Scientist: The target is a bacterial DUF402 domain-containing protein, with this sequence: MSEPGRVAIHYRRPPDRLRVYDQRVVLEREDVIVTLSEPVELRHPMTLDETVMLEQDSIVVWFTFPGLWHDIGRFHRADGTFSGLYANILTPVRIDGRRWDTTDLYLDVWWPPGAPIRVLDEDELEDALAAGHIDEARASRAREEAVRIVDLAVDGRWPPPVVKEWTLARALNAVDGSGRGAD

The starting minibinder is: MLDSKEFKKLLEKNRKNSREMWQLYIDFRIIYKLGVRNGELSDEEAEEILEVFEEKFKEIAKKLEEKKKKKK

Structure prediction before any mutation:
């Protein structure tokens, strides 16, 4: 009973990177699973164009969509202020009980409040393709997913409503309903 | 000279042809379409920006055709 509500996400990036993230499950539906990151450990803030994306003790609310080729993270500053949406373009998650497996496909999407959505790390995908770490079919699929996200966002159809509904405060309350934090 | 709807279709047909065409499509959707939708561009500004995108498309397409000829 003690481990209910946690998952181990095995996040791979070719050629040989593997990271395993333990996260608390907040909500589980057929179309989306909401999880909460551990407080981030960073020596220096993660920034883009003078915007702080993450910093020490930031917490991310993650949204995983079975069958889709991206996830979404609500990024927050250490004080809980929303800093933006971050989407990894990745293979659809494979779920085997509390073990999840996915492969990062290099492209990311960043959408801070008050600024336009952006597709990031296109040069990393191109470098990986040139190095043979990803084939043309997967590179094309990753580029298509970036196009899908941008098209939906421009049309006001992205992110899905659940991403807006599950704020950091709500996610924290959901996990604290079974326990208690003092941080 | 294409209107924005015709130009979007042209970009859609070409966005898989190269990294540069894919990026041009992304930029067009974000800069032009959101700019117009949000009322951030006058009609004159929107036309000027569309012309810039059309010229960029022609430049990229020309370079792609030249690369194909040199590789043969």
């Amino acid at each position: 009973m003690s481990e209910p509500g946690r998952v181990a996400i095995h996040y791979r990036r070719p050629p040989d990177r593997l990271r395993v993230y333990d996260q608390r499950v907040v909500l589980e539906r057929e179309d989306v699973i909401v999880t909460l990151s551990e407080p981030v450990e960073l020596r220096h803030p993660m920034t883009l164009d003078e915007t702080v994306m993450l910093e020490q003790d930031s917490i991310v609310v993650w949204f995983t969509f079975p069958g889709l080729w991206h996830d979404i993270g609500r990024f927050h500053r250490a004080d809980g202020t929303f800093s933006g949406l971050y989407a990894n373009i990745l293979t659809p998650v494979r779920i085997d009980g509390r073990r999840w497996d996915t492969t990062d496909l290099y492209l990311d999407v960043w959408w801070p409040p008050g600024a336009p959505i952006r597709v990031l790390d296109e040069d990393e995908l191109e470098d990986a393709l040139a190095a043979g770490h990803i084939d043309e079919a997967r590179a094309s699929r990753a580029r298509e997913e970036a196009v899908r996200i941008v098209d939906l966002a421009v049309d006001g159809r992205w992110p899905p409503p659940v991403v807006k509904e599950w704020t950091l405060a709500r996610a924290l309350n959901a996990v604290d309903g079974s326990g208690r934090g003092a941080d | 000279m294409l209107d924005s709807k015709e130009f979007k279709k042209l970009l859609e047909k070409n966005r898989k042809n190269s990294r540069e065409m894919w990026q041009l499509y992304i930029d067009f959707r974000i800069i032009y379409k959101l700019g117009v939708r949000n009322g951030e561009l006058s009609d004159e500004e929107a036309e000027e920006i569309l012309e810039v995108f059309e010229e960029k498309f022609k430049e990229i397409a020309k370079k792609l055709e030249e690369k194909k000829k040199k590789k043969k």

All structures and binding changes here are computed predictions, not measurements.

The first round pairs R19H with R29D. Binder Arg19 touches target Glu126 and forms a salt bridge with Glu122, while binder Arg29 bridges to target Asp151 and Asp155 and touches Val154. Does predicted binding drop?

Colleague: No, it holds steady, and neither substitution is kept. His19 still touches both glutamates, and Asp29 meets target Val150 and Val154, with its negative charge near Asp151. The lost salt bridges may be dispensable, though one substitution could mask the other.

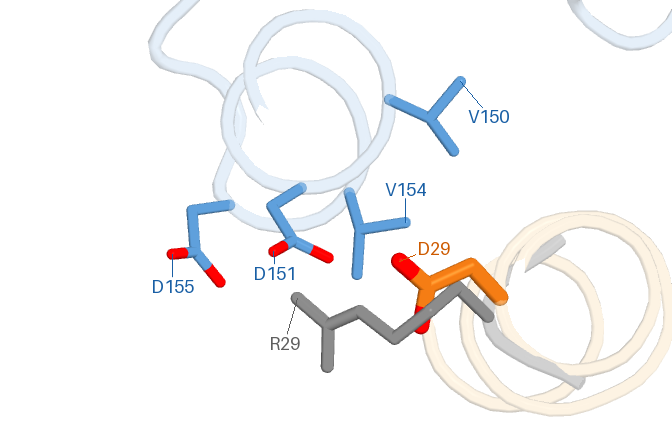
R29D beside target Val150, Asp151, Val154 and Asp155, with the old side chain gray, the new one orange and target residues blue. These views use one predicted model apiece and draw its polar contacts as dashes; only those that persist from model to model count as bonds in the text.

Scientist: Binder Trp22 rests against target Leu107, Val119, Glu122 and Arg143, and hydrogen-bonds to the Arg143 backbone. Would W22L be an upgrade?

Colleague: No, a large predicted downgrade, with no reliable placement of the binder. Leucine probably cannot replace the broad ring or its hydrogen-bonding NH.

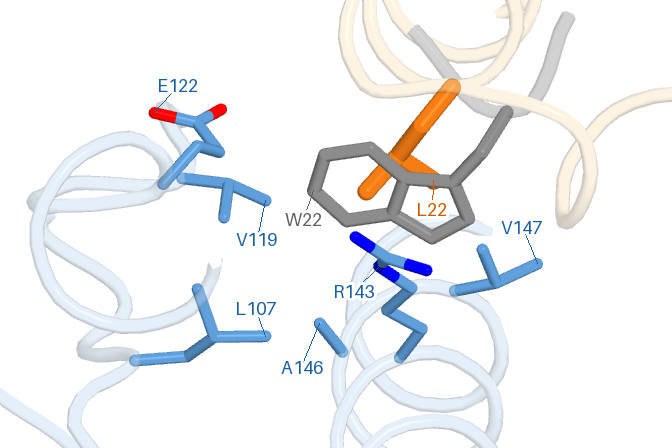
W22L with target Leu107, Val119, Glu122 and Arg143.

Scientist: Binder Lys33 lies against target Val154. What affinity change is expected for K33I?

Colleague: None to speak of, so lysine stays. Isoleucine only grazes Val154, suggesting this contact contributes little.

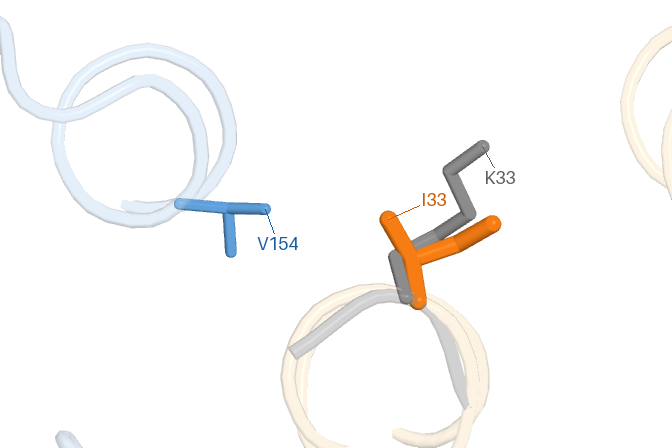
K33I beside target Val154.

Scientist: Is R19Q, replacing the binder arginine beside target Glu122 and Glu126, predicted to bind more strongly?

Colleague: No, it appears weaker. Gln19 touches target Glu126 and hydrogen-bonds to Arg143, but leaves Glu122. That departure may matter more than charge, since histidine kept the contact in the tolerated first pair.

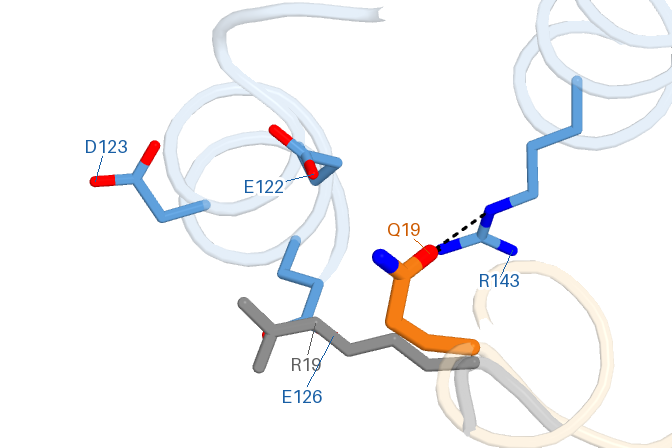
R19Q with target Glu122, Glu126 and Arg143.

Scientist: Take I26T with I30M. Binder Ile26 touches target Val119, Val147 and Val150, and binder Ile30 touches target Ile117 and Val150. Does predicted binding drop?

Colleague: Yes, sharply, and the binding arrangement becomes uncertain. Smaller, polar threonine may suit this hydrophobic patch poorly, or methionine may fit badly; the pair cannot tell us which.

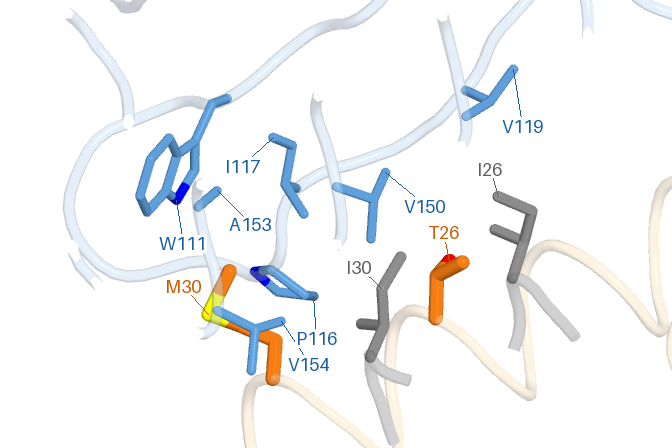
I26T and I30M with target Ile117, Val119 and Val150.

Scientist: Binder Arg15, in the first helix, leans on target Val147. Would R15Q be an upgrade?

Colleague: No, a large predicted downgrade, without a dependable docked structure. Arginine's reach may matter, but the Val147 contact hardly explains so big a loss.

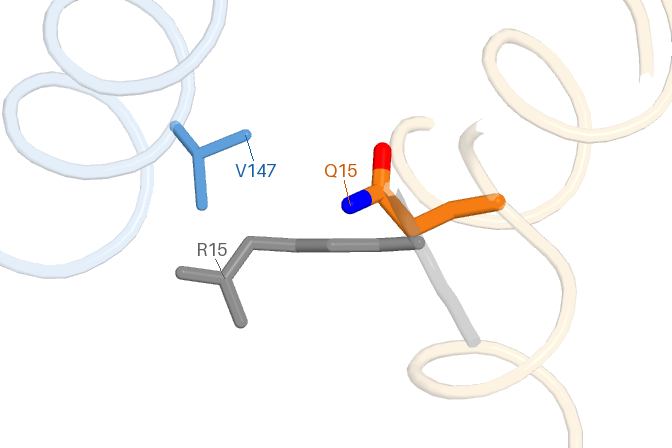
R15Q beside target Val147.

Scientist: What change is expected for R29K, at the binder arginine bridging to target Asp151 and Asp155?

Colleague: An increase in predicted affinity, making this the working design. Lys29 keeps the Asp151 bridge, loses the one to Asp155, and lies along target Val150 and Val154. Its slimmer side chain may fit better against the valines.

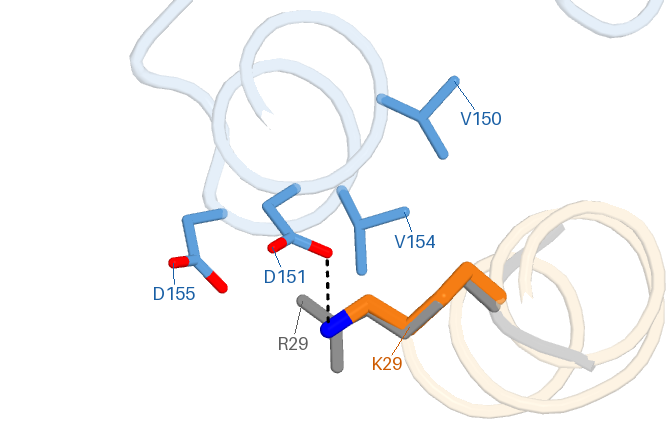
R29K with target Val150, Asp151, Val154 and Asp155.

Scientist: Binder Arg15 now bridges to target Glu144 as well as touching Val147. Is R15K predicted to bind more strongly?

Colleague: No, it appears far weaker, and no trustworthy complex emerges. Positive charge alone seems insufficient; arginine's length and flat, hydrogen-bonding tip may be needed.

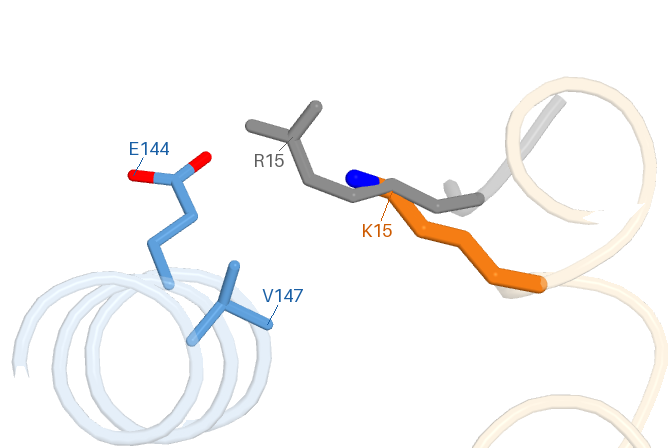
R15K with target Glu144 and Val147.

Scientist: Binder Leu34 touches target Val154. Does predicted binding drop with L34M?

Colleague: No, it climbs, and Met34 joins the working design. It keeps Val154 and reaches target Trp111, so a longer, flexible side chain probably covers more hydrophobic surface.

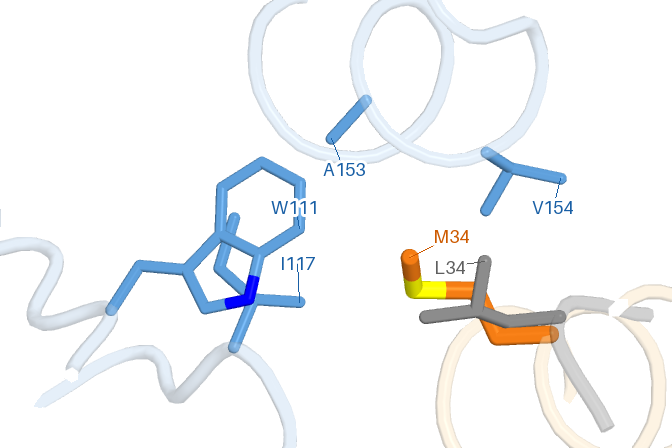
L34M with target Trp111, Ile117, Ala153 and Val154.

Scientist: Suppose W22F replaces the binder tryptophan nestled among target Leu107, Val119, Glu122 and Arg143. Is that an upgrade?

Colleague: No, a large predicted downgrade, leaving the binder's position unresolved. Phenylalanine is aromatic but smaller, and cannot donate the hydrogen bond to the target backbone. Either difference could matter.

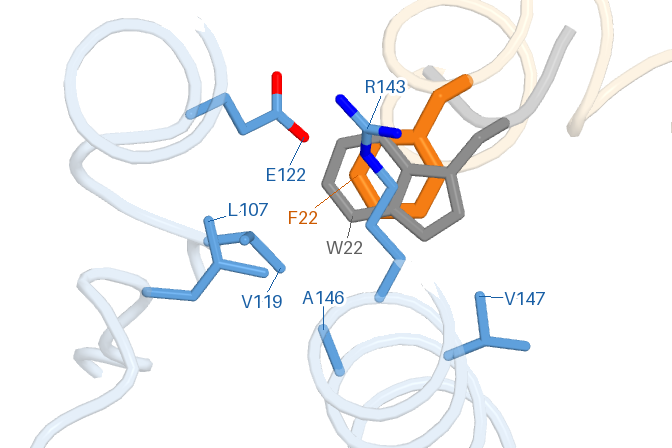
W22F with target Leu107, Val119, Glu122 and Arg143.

Scientist: Next come Y25S and K29L together. Binder Tyr25 touches target Val147 and hydrogen-bonds to Asp151, while binder Lys29 bridges to that aspartate and touches Val150 and Val154. What change is expected?

Colleague: An increase in predicted affinity, and both enter the working design. Ser25 has no lasting target contact, while Leu29 rests on target Val150 and Asp151. Elsewhere on the binder, Lys8 now bridges to Asp151, Glu12 comes near that like charge, Arg15 settles against target Glu144, and Ile26 leaves target Val150. The helices may seat differently, but neither substitution can be credited alone.

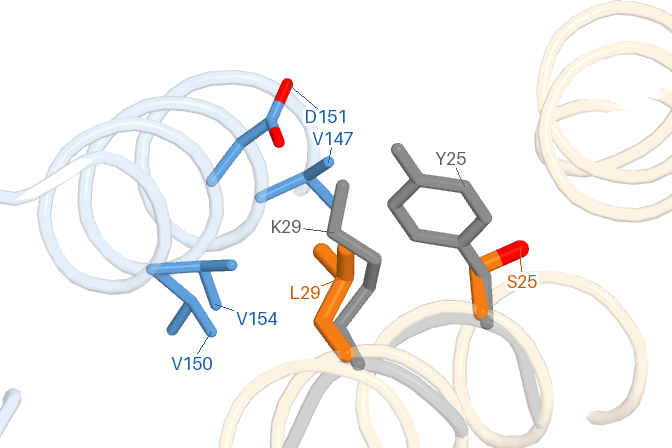
Y25S and K29L with target Val147, Val150, Asp151 and Val154.

Scientist: Binder Arg19 still meets target Glu122 and Glu126, and sits near the positive Arg143. Is R19P predicted to bind more strongly?

Colleague: No, it appears far weaker, with no convincing bound arrangement. Proline lacks the reach and probably distorts the binder's second helix near Trp22.

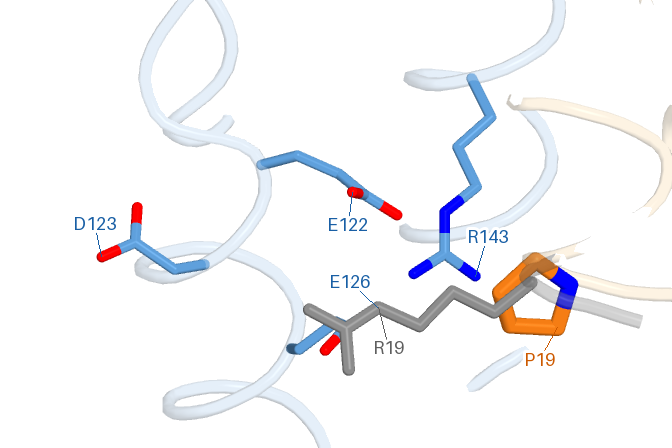
R19P with target Glu122, Glu126 and Arg143.

Scientist: Consider W22F in this working design, where binder Trp22 touches target Val119, Glu122, Arg143 and Val147 and keeps its backbone hydrogen bond. Does predicted binding drop?

Colleague: Yes, steeply again. Phe22 touches target Glu122, Arg143, Ala146 and Val147, but loses Val119 and the hydrogen bond, and binder Lys16 leaves target Glu144. The smaller ring seems to anchor less well.

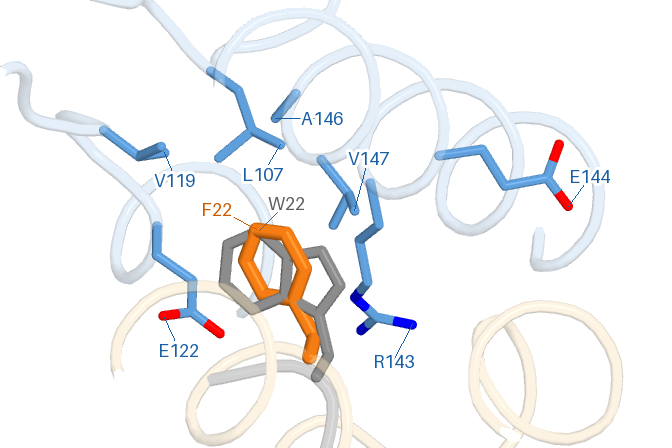
W22F with target Val119, Glu122, Arg143, Ala146 and Val147.

Scientist: Would W22I, replacing that same tryptophan and its contacts, be an upgrade?

Colleague: No, a large predicted downgrade. Ile22 touches only target Arg143, and binder Lys16 again loses target Glu144. As with leucine, hydrophobicity seems inadequate without tryptophan's size and hydrogen bond.

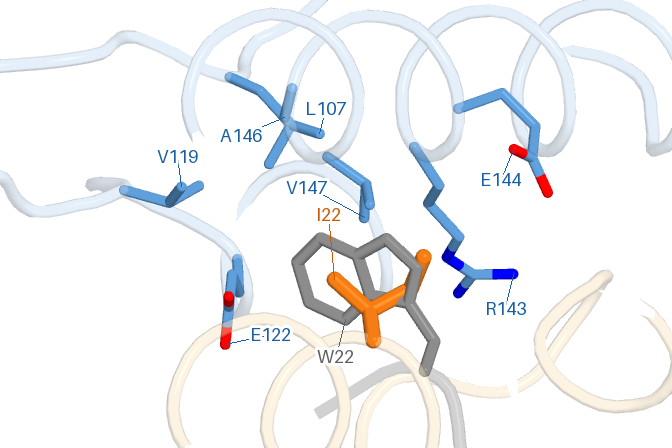
W22I with target Val119, Glu122, Arg143 and Val147.

Scientist: Binder Ile30 sits against target Ile117 and Val150. What change is expected for I30R?

Colleague: A decrease in predicted affinity. Arg30 gives up both contacts and approaches target Arg118, while binder Met34 loses its contact with target Ile117. Poorer packing and charge repulsion probably both contribute.

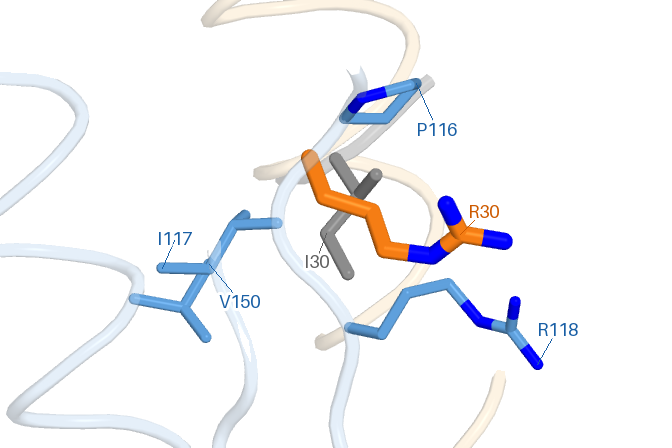
I30R with target Ile117, Arg118 and Val150.

Scientist: Binder Gln23 has no consistent contact with the target. Is Q23N predicted to bind more strongly?

Colleague: No, it appears weaker. Asn23 just brushes target Glu122, and binder Trp22 gains target Leu107, which doesn't explain the loss. Asparagine's lower helix preference might.

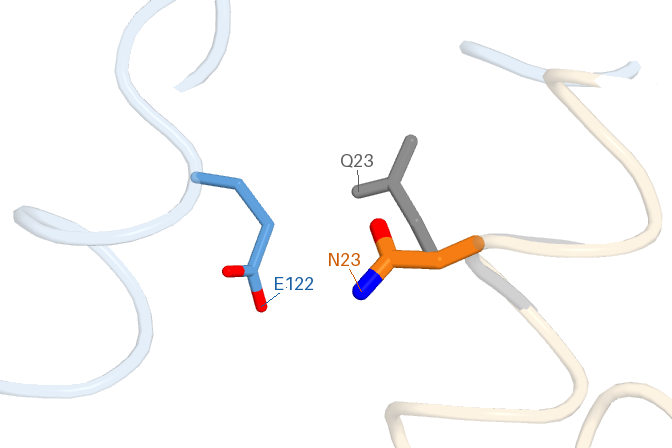
Q23N beside target Glu122.

Scientist: Take R15M with R19H. Binder Arg15 touches target Val147 and bridges to Glu144, while binder Arg19 touches target Glu126 and bridges to Glu122. Does predicted binding drop?

Colleague: Yes, greatly. Met15 keeps only Val147, and His19 touches Glu122 and Glu126 without a salt bridge. Binder Lys16 takes over the Glu144 bridge, and binder Trp22 trades target Val147 for Leu107. The other Arg15 replacements make R15M the likelier cause, though this round doesn't isolate it.

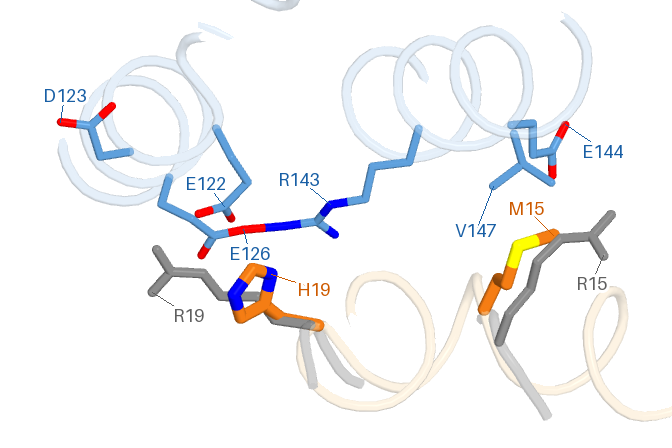
R15M and R19H with target Glu122, Glu126, Glu144 and Val147.

Scientist: Which design is best overall?

Colleague: The working design carrying Y25S, R29L and L34M, which is predicted to bind far better than the start, with a confidently modelled interface: MLDSKEFKKLLEKNRKNSREMWQLSIDFLIIYKMGVRNGELSDEEAEEILEVFEEKFKEIAKKLEEKKKKKK

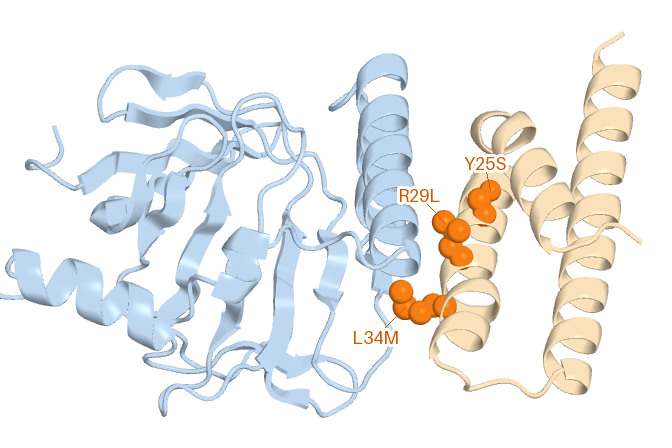
The final complex, with the target pale blue, the binder pale orange and side chains that differ from the start as orange spheres.

Scientist: What does this target want from a binder?

Colleague: The predictions most strongly favor tryptophan at binder position 22, hydrogen-bonded to the target's Arg143 backbone, and arginine at 15, spanning target Glu144 and Val147. Arginine is also the safest choice at 19, beside target Glu122 and Glu126.

Further along the binder, they favor hydrophobic side chains: isoleucines at 26 and 30 against target Val119, Val147, Ile117 and Val150, and methionine at 34, finally against target Ile117, Ala153 and Val154. Leucine at 29 with serine at 25 fares better than keeping their polar bonds to target Asp151, which binder Lys8 reaches instead. Position 33 accepts lysine or isoleucine.

They argue against shrinking binder Trp22, replacing Arg15 even with lysine, putting proline or glutamine at 19, shortening Gln23 to asparagine, or placing a positive charge at 30 near target Arg118.